A nanobody against a charged surface of a thioesterase domain

A surface rich in lysine and arginine poses an awkward problem for a binder. Its charges are comfortable in water, and its long side chains are mobile, so a partner must repay the cost of drying them and holding them still. The site studied here, on a thioesterase domain-containing protein, combined such residues with two leucines, a glycine-rich turn and an acidic loop. No binding was measured: every structure and every verdict on binding came from prediction.

Target sequence: MFIASYISQAETALSNFWRTRPLVDDEPIYIARKASCSLHRPLRYDDLARFSVSVNKIGGKSIGFVVAVETGNELAAEVEILWLAVRGDEHDPAPLPEDTRDWLYKYLA

Starting nanobody: EVQLVESGGGLVQAGGSLRLSCVASGIDIRDDIMAWYRQPPGNERDWVATIDPLGTNAADSVKGRFTVSRDNAKNTLYLQMNSLEPEDTATYYCWDDDYDIWGQGTLVTVSS

Predicted complex (target, then binder):
């Protein structure tokens, strides 16, 4: 499996995870600033992989996620994704809403 | 033990330049999201410029005049301020996202 495929599927998993967050008023926009992939063992083309999301960093205005890629309950890869919270046309950094921060702590690894 | 310390502020005439420094201790700032903010007298703290792993961004009011940069070897964030205007008068603060911490600020006064 190509590295781009790991990142693409990890972002899909992250999008699905993100939809489960509590609703908040006046929520900032989140933009991806960095993604990196660490390969621990190769996946074969026909392997079944599970993507699971956890939080590895909760900053003042950013969120770091880790998407673990597992097959047969063994870790094959990890995709780290960094989001920055922003507002307005200039995309000035915005603080994480309190309820969002509290919810994220439940998943902090 | 984690600390940001700003310096380099002072009095400067309009059209002048200053470089602010923010020295970090107790943390490694490499690849952190960091920013400069400023608080004009009697006003709220406003965003000035941000640096992150992909690059930099700045508020429209300072674009082309202010440049944020980082020296990882010195663990220091910089703000180069050119073509200063009286409206740039403020206390300037350094901020690190990972630790959500602020420095104590450095005062910049721009006289006409």
């Amino acid at each position: 499996m190509f590295i781009a495929s790991y990142i693409s599927q990890a972002e899909t998993a992250l999008s699905n995870f993100w939809r489960t967050r509590p609703l908040v008023d006046d929520e900032p926009i989140y933009i991806a600033r960095k993604a990196s992939c660490s390969l621990h063992r190769p996946l074969r083309y026909d392997d079944l992989a599970r993507f699971s999301v956890s939080v590895n960093k909760i900053g003042g205005k950013s969120i770091g996620f880790v998407v673990a890629v597992e097959t047969g309950n063994e870790l094959a890869a990890e995709v780290e994704i960094l989001w920055l919270a922003v507002r307005g046309d200039e995309h000035d950094p915005a603080p994480l809403p309190e309820d969002t921060r509290d919810w994220l702590y439940k998943y902090l690894a | 033990e984690v600390q940001l310390v700003e310096s380099g502020g002072g009095l400067v005439q309009a059209g002048g330049s200053l470089r602010l420094s923010c020295v970090a201790s107790g943390i490694d700032i490499r690849d952190d999201i960091m920013a400069w903010y400023r608080q004009p007298p009697g006003n709220e703290r406003d965003w000035v410029a941000t640096i992150d792993p992909l690059g930099t961004n700045a508020a429209d009011s300072v674009k082309g005049r202010f440049t944020v940069s980082r020296d990882n070897a010195k663990n220091t964030l910089y703000l180069q301020m050119n073509s200063l205007e009286p409206e740039d008068t403020a206390t300037y603060y350094c901020w690190d996202d990972d630790y959500d911490i602020w420095g104590q600020g450095t005062l910049v006064t721009v006289s006409s």

Residues are numbered sequentially along each chain, without an antibody numbering scheme. In the starting model, the nanobody's I33, in the first binding loop (CDR1), rested on target L82 and L84. CDR2 faced target R33 and K34, while CDR3 lay along the target's K57 and its G59 to S62 turn. Framework residues reached target K61 and the loop from E90 to P93. Each variant was made from the running best and compared with it.

Changing L to F at position 54, in CDR2, gave a poorer predicted binder. The leucine had lain against target R33, whereas the phenylalanine variant could not be placed on the target with confidence. An aromatic ring can stack on arginine, but here it may have been too bulky. The starting design remained the running best.

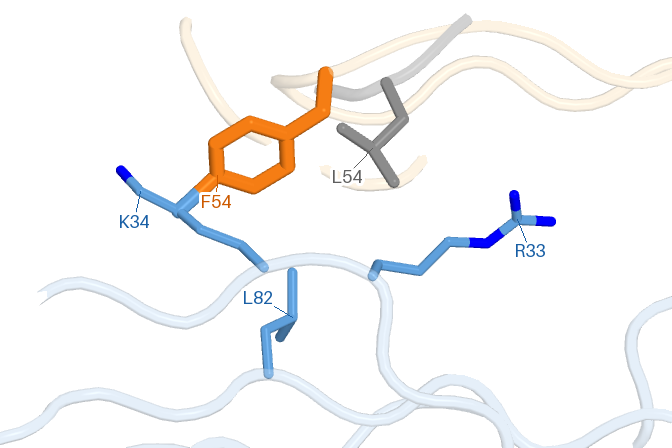
L to F at position 54 near target R33, K34 and L82, with the old side chain gray, the new one orange and target residues blue. These views use one predicted model apiece and draw its polar contacts as dashes; the text counts only contacts that most of the models share.

L to A at the same position was predicted to be helpful. Alanine still touched target R33, and the binder's D52 now packed against that arginine as well as forming a salt bridge with it. A smaller neighbor plausibly let the charged pair settle closer together. This variant became the running best.

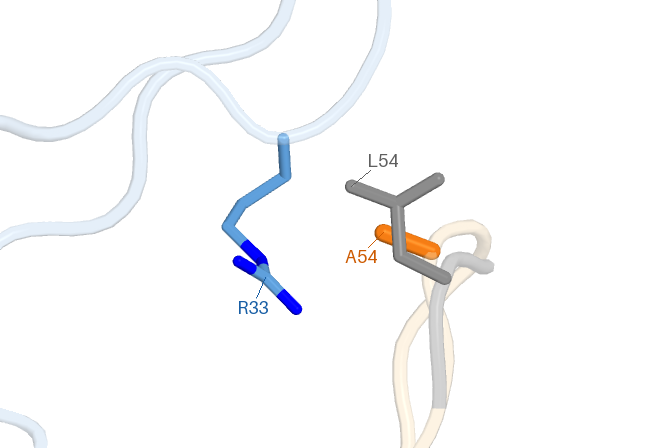
L to A at position 54, with target R33.

The next variant combined P to S at position 53 in CDR2 with D to P at position 98 and Y to P at position 99 in CDR3. It was a far better predicted binder, and all three changes were carried forward. P53 had rested on target K34 and L82; serine only grazed R33 and K34, and the binder's D31 gained a salt bridge and packing with K34. P98 gave up the aspartate's salt bridge to target K57 but packed against both K57 and L82. Neither residue at 99 made a steady contact. Consecutive prolines may have stiffened CDR3 in a useful shape, though no change could be credited alone. The gain came despite looser contact between A54 and target R33, and the loss of links from D97 to target K57 and the G60 backbone.

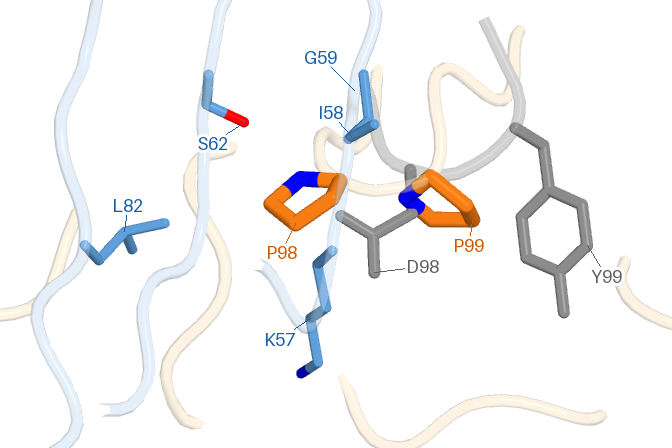
D to P at position 98 and Y to P at position 99, with target K57, G59, S62 and L82.

D to E at position 31 in CDR1, S to Q at position 53 and P to S at position 98 were together predicted to be harmless, though no improvement. The glutamate lost the aspartate's hold on target K34, but Q53 hydrogen-bonded to that lysine and packed against it. S98 kept contact with target K57 and lost L82, as did the binder's I33, while D97 regained a backbone hydrogen bond to target G60. Gains and losses apparently balanced, and the running best stayed.

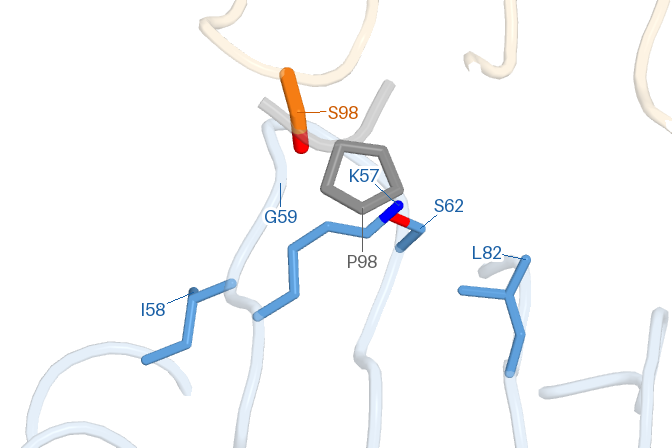
P to S at position 98, with target K57, G59, S62 and L82.

A far poorer predicted binder resulted from I to L at position 33, A to V at position 54 and N to F at position 57, the latter two in CDR2. Isoleucine had touched both target leucines, but L33 reached only L84. V54 and F57 both packed on target R33, and the phenylalanine could not keep the asparagine's hydrogen bond to the backbone of target E90. New nonpolar contact with an arginine seemed a poor exchange for these specific fits.

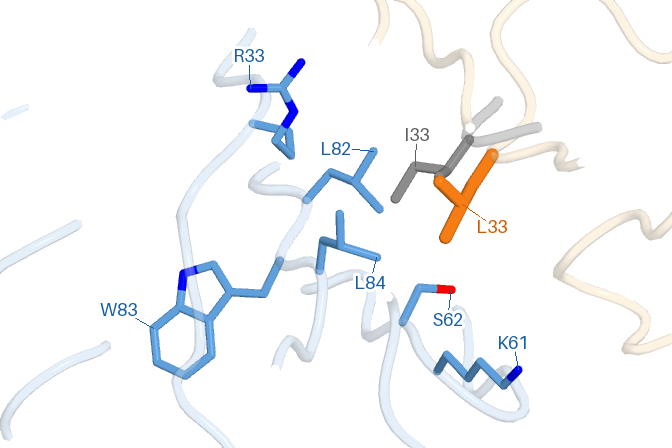
I to L at position 33, with target R33, L82 and L84.

N to Y at position 57, paired with W to M at position 95 in CDR3, was predicted to be very harmful. The asparagine had bonded to the target's E90 backbone, and the tryptophan had packed against target K61 and P93. No reliable pose emerged for the variant. A flexible methionine may substitute badly for a broad ring beside a lysine, but either change could have been responsible.

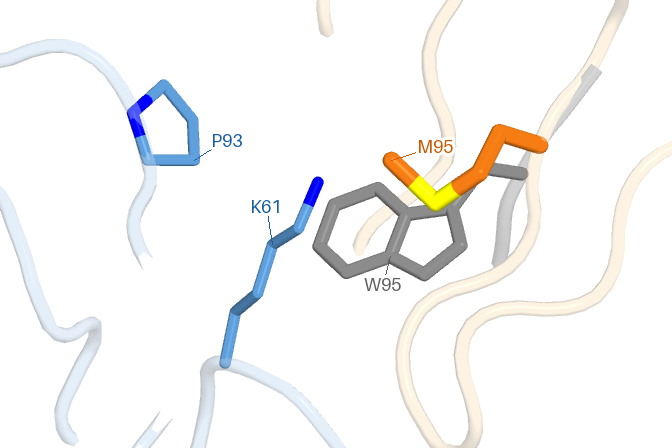
W to M at position 95, with target K61 and P93.

D to I at position 31, P to L at position 98 and D to H at position 100 in CDR3 made a much poorer predicted binder. The original residues had met target K34, K57 with L82, and G60, respectively. With no trustworthy pose, the new contacts were unknown. Removing two carboxylates opposite a lysine-rich surface was one plausible cause.

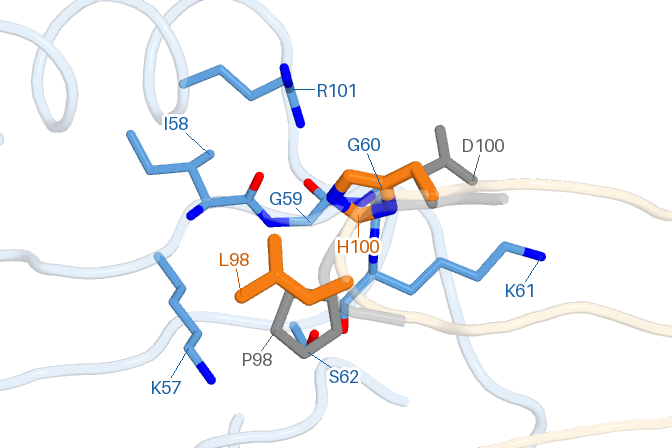
P to L at position 98 and D to H at position 100, laid onto the earlier pose near target K57, G60 and K61.

A to Y at position 58, in CDR2, was predicted to be harmless. Neither side chain made steady contact with the target, which probably explained why so large a ring mattered so little. It brought no advantage and was not kept.

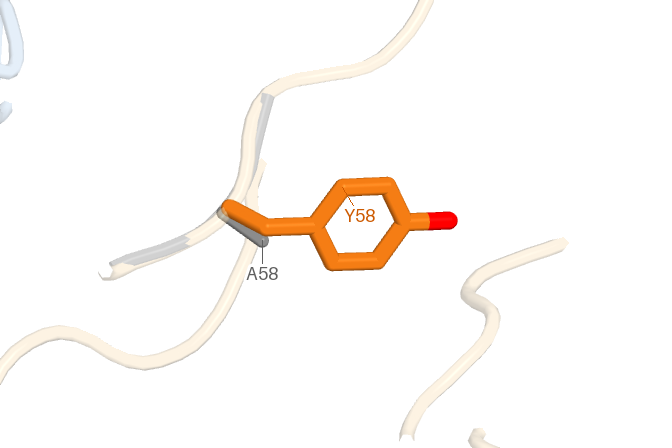
A to Y at position 58, with no target residue close enough to be drawn.

Combining D to L at position 31 with D to Y at position 100 was predicted to do great harm. The aspartates had paired with target K34 and rested on target G60, and the variant's placement was uncertain. Again two negative charges had been lost at once, so their contributions could not be separated.

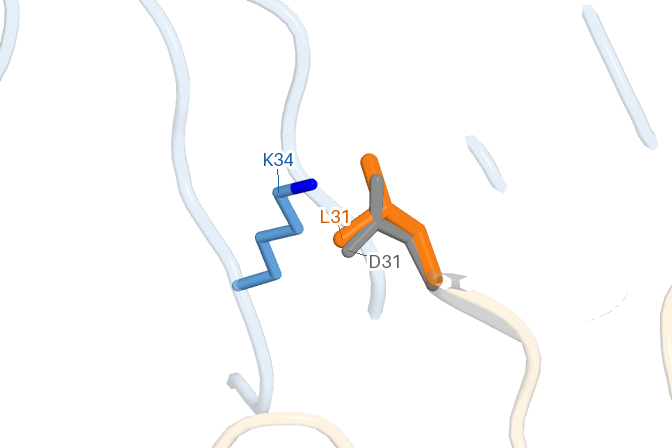
D to L at position 31, laid onto the earlier pose beside target K34.

D to Q at position 100, made alone, yielded a far poorer predicted binder. The aspartate had simply packed on target G60, yet with glutamine no convincing pose was found. That modest contact did not explain the loss. Since glutamine is polar but neutral, attraction between the acid and nearby positive residues such as target K61 may have mattered even without a salt bridge.

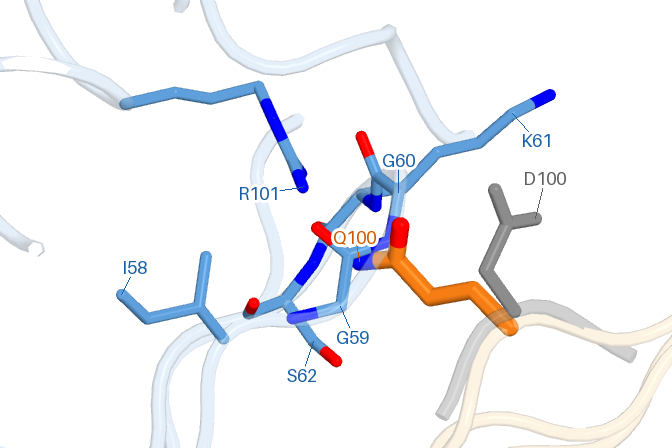
D to Q at position 100, laid onto the earlier pose near target G60, K61 and R101.

A to K at position 59 in CDR2, together with D to E at position 100, produced a better predicted binder. Alanine had scarcely reached target E90, whereas lysine formed a salt bridge with it. E100 kept the contact with target G60 and added a salt bridge to K61, presumably through its extra reach. Elsewhere, binder D46 came near the like charge of target D92, and D31 lost packing on target K34 while keeping its salt bridge. Either new pair, or both, could have supplied the gain. The variant became the running best.

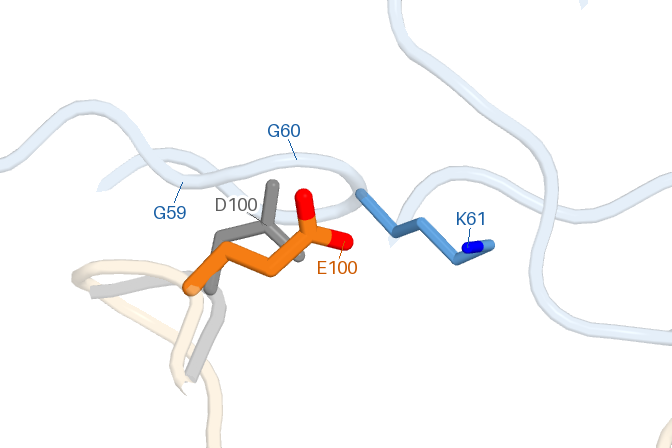
D to E at position 100, with target G59, G60 and K61.

D to Q at position 52, P to H at position 98 and E to L at position 100 were jointly predicted to be very harmful. The changes removed the acids that had paired with target R33 and K61, along with the proline lying on K57 and L82. The variant had no dependable pose, consistent with a need for those charges, though the histidine may also have contributed.

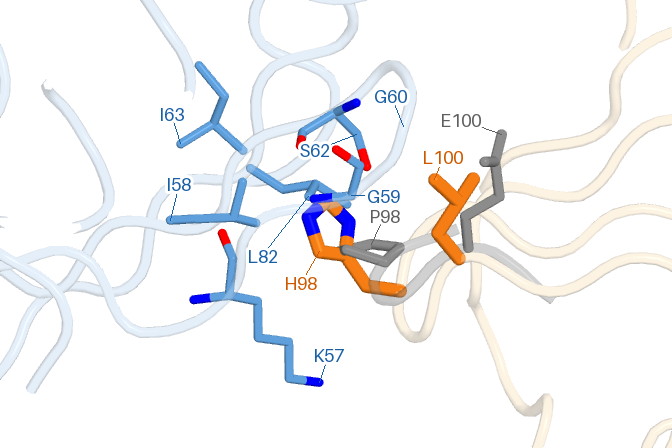
P to H at position 98 and E to L at position 100, laid onto the earlier pose near target K57, G60 and L82.

With I to M at position 33, W to D at position 95 and P to H at position 98, the nanobody was a much poorer predicted binder. Its pose shifted. M33 touched target K61 and L84 but missed L82, D95 replaced packing on K61 with a salt bridge, and H98 left K57 and L82 to brush G60. Binder D32 gained a salt bridge to target K57, but D31 lost its bridge to K34 and N57 its bond to E90. New charge pairs apparently could not compensate for the disturbed fit.

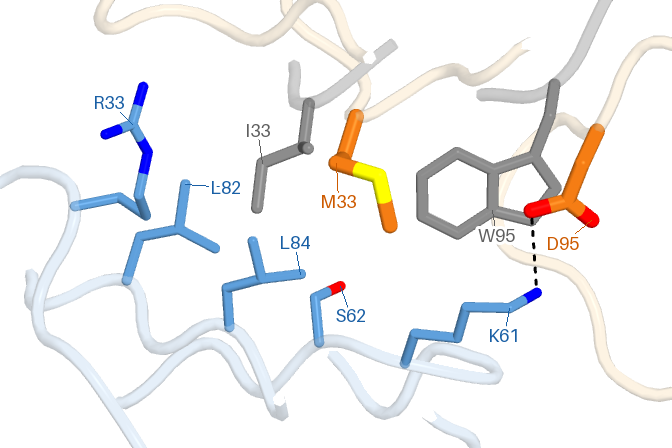
I to M at position 33 and W to D at position 95, with target K61, L82 and L84.

D to N at position 97 and P to Y at position 99, both in CDR3, were predicted to be severely harmful as a pair. D97 had packed on target G59 and hydrogen-bonded to the backbone of G60, K61 and S62 and to the serine side chain; P99 had only skimmed target I58 and G59. The variant could not be positioned reliably. A carboxylate suits a turn lined with backbone NH groups, and asparagine probably served less well, although losing the proline may also have loosened the loop.

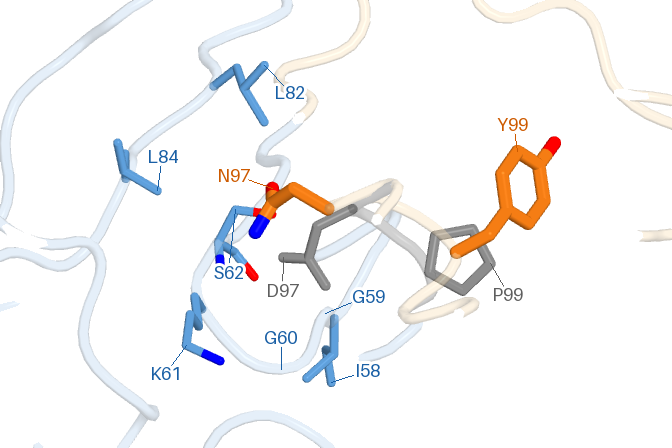
D to N at position 97 and P to Y at position 99, laid onto the earlier pose near target G59, G60, K61 and S62.

I to S at position 33, N to Y at position 57 and P to E at position 98 left a far poorer predicted binder. The old residues had engaged the target's two leucines, its E90 backbone and K57, and no clear pose survived their replacement. Small, polar serine was an unlikely partner for the leucines, but its effect was not isolated.

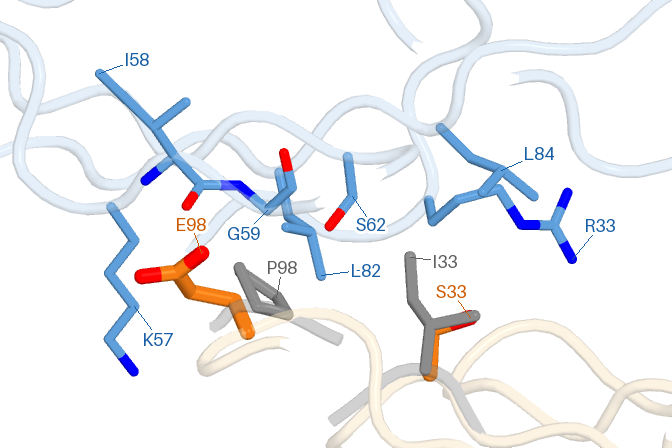
I to S at position 33 and P to E at position 98, laid onto the earlier pose near target K57, L82 and L84.

Great harm was also predicted for D to L at position 31, D to E at position 52 and P to N at position 99. The aspartates had bridged to target K34 and R33, while the proline lay at the edge of the interface. The variant's pose was unresolved. Leucine could not pair with a lysine, and glutamate, although still negative, may have been too long for the arginine.

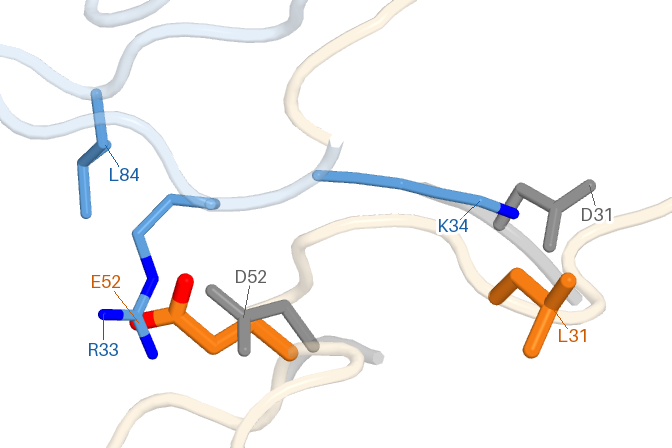
D to L at position 31 and D to E at position 52, laid onto the earlier pose near target R33 and K34.

The best design overall carried S53, A54, K59, P98, P99 and E100. It was a far better predicted binder than the starting nanobody, and its interface was modelled with confidence.

Final nanobody: EVQLVESGGGLVQAGGSLRLSCVASGIDIRDDIMAWYRQPPGNERDWVATIDSAGTNAKDSVKGRFTVSRDNAKNTLYLQMNSLEPEDTATYYCWDDPPEIWGQGTLVTVSS

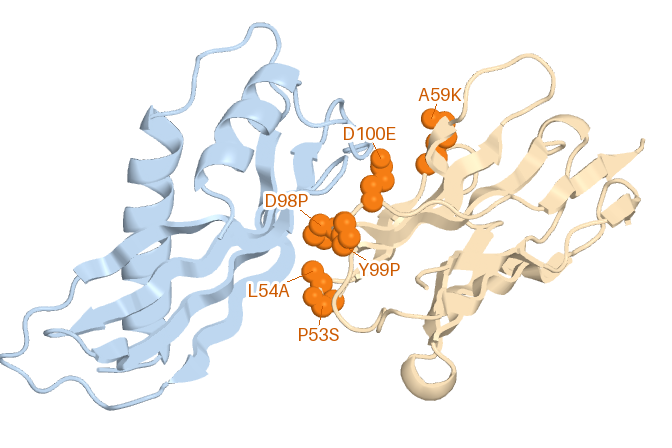
The whole final complex, with the target pale blue, the binder pale orange and the side chains that differ from the start as orange spheres.

For this target, the predictions favored well-placed charges around a small nonpolar patch. On the binder, that meant aspartate at 52 for target R33, aspartate at 97 for the G59 to S62 turn, and an acid at 100, with glutamate reaching K61. Target K34 was served by D31, or alternatively by Q53, and target E90 by N57 and K59. The favored packing came from I33 on the two leucines, W95 on K61, P98 on K57 and L82, and framework W47 on D92 and P93. Position 54 did best when small, while 58 tolerated bulk without benefit. The predictions argued most directly against a large ring at 54 and loss of the acid at 100. On the weaker evidence of combined changes, they also discouraged nonpolar residues at 31, aromatic rings at 57, bulky residues at 98, and replacement of I33, D52, W95, D97 or P99.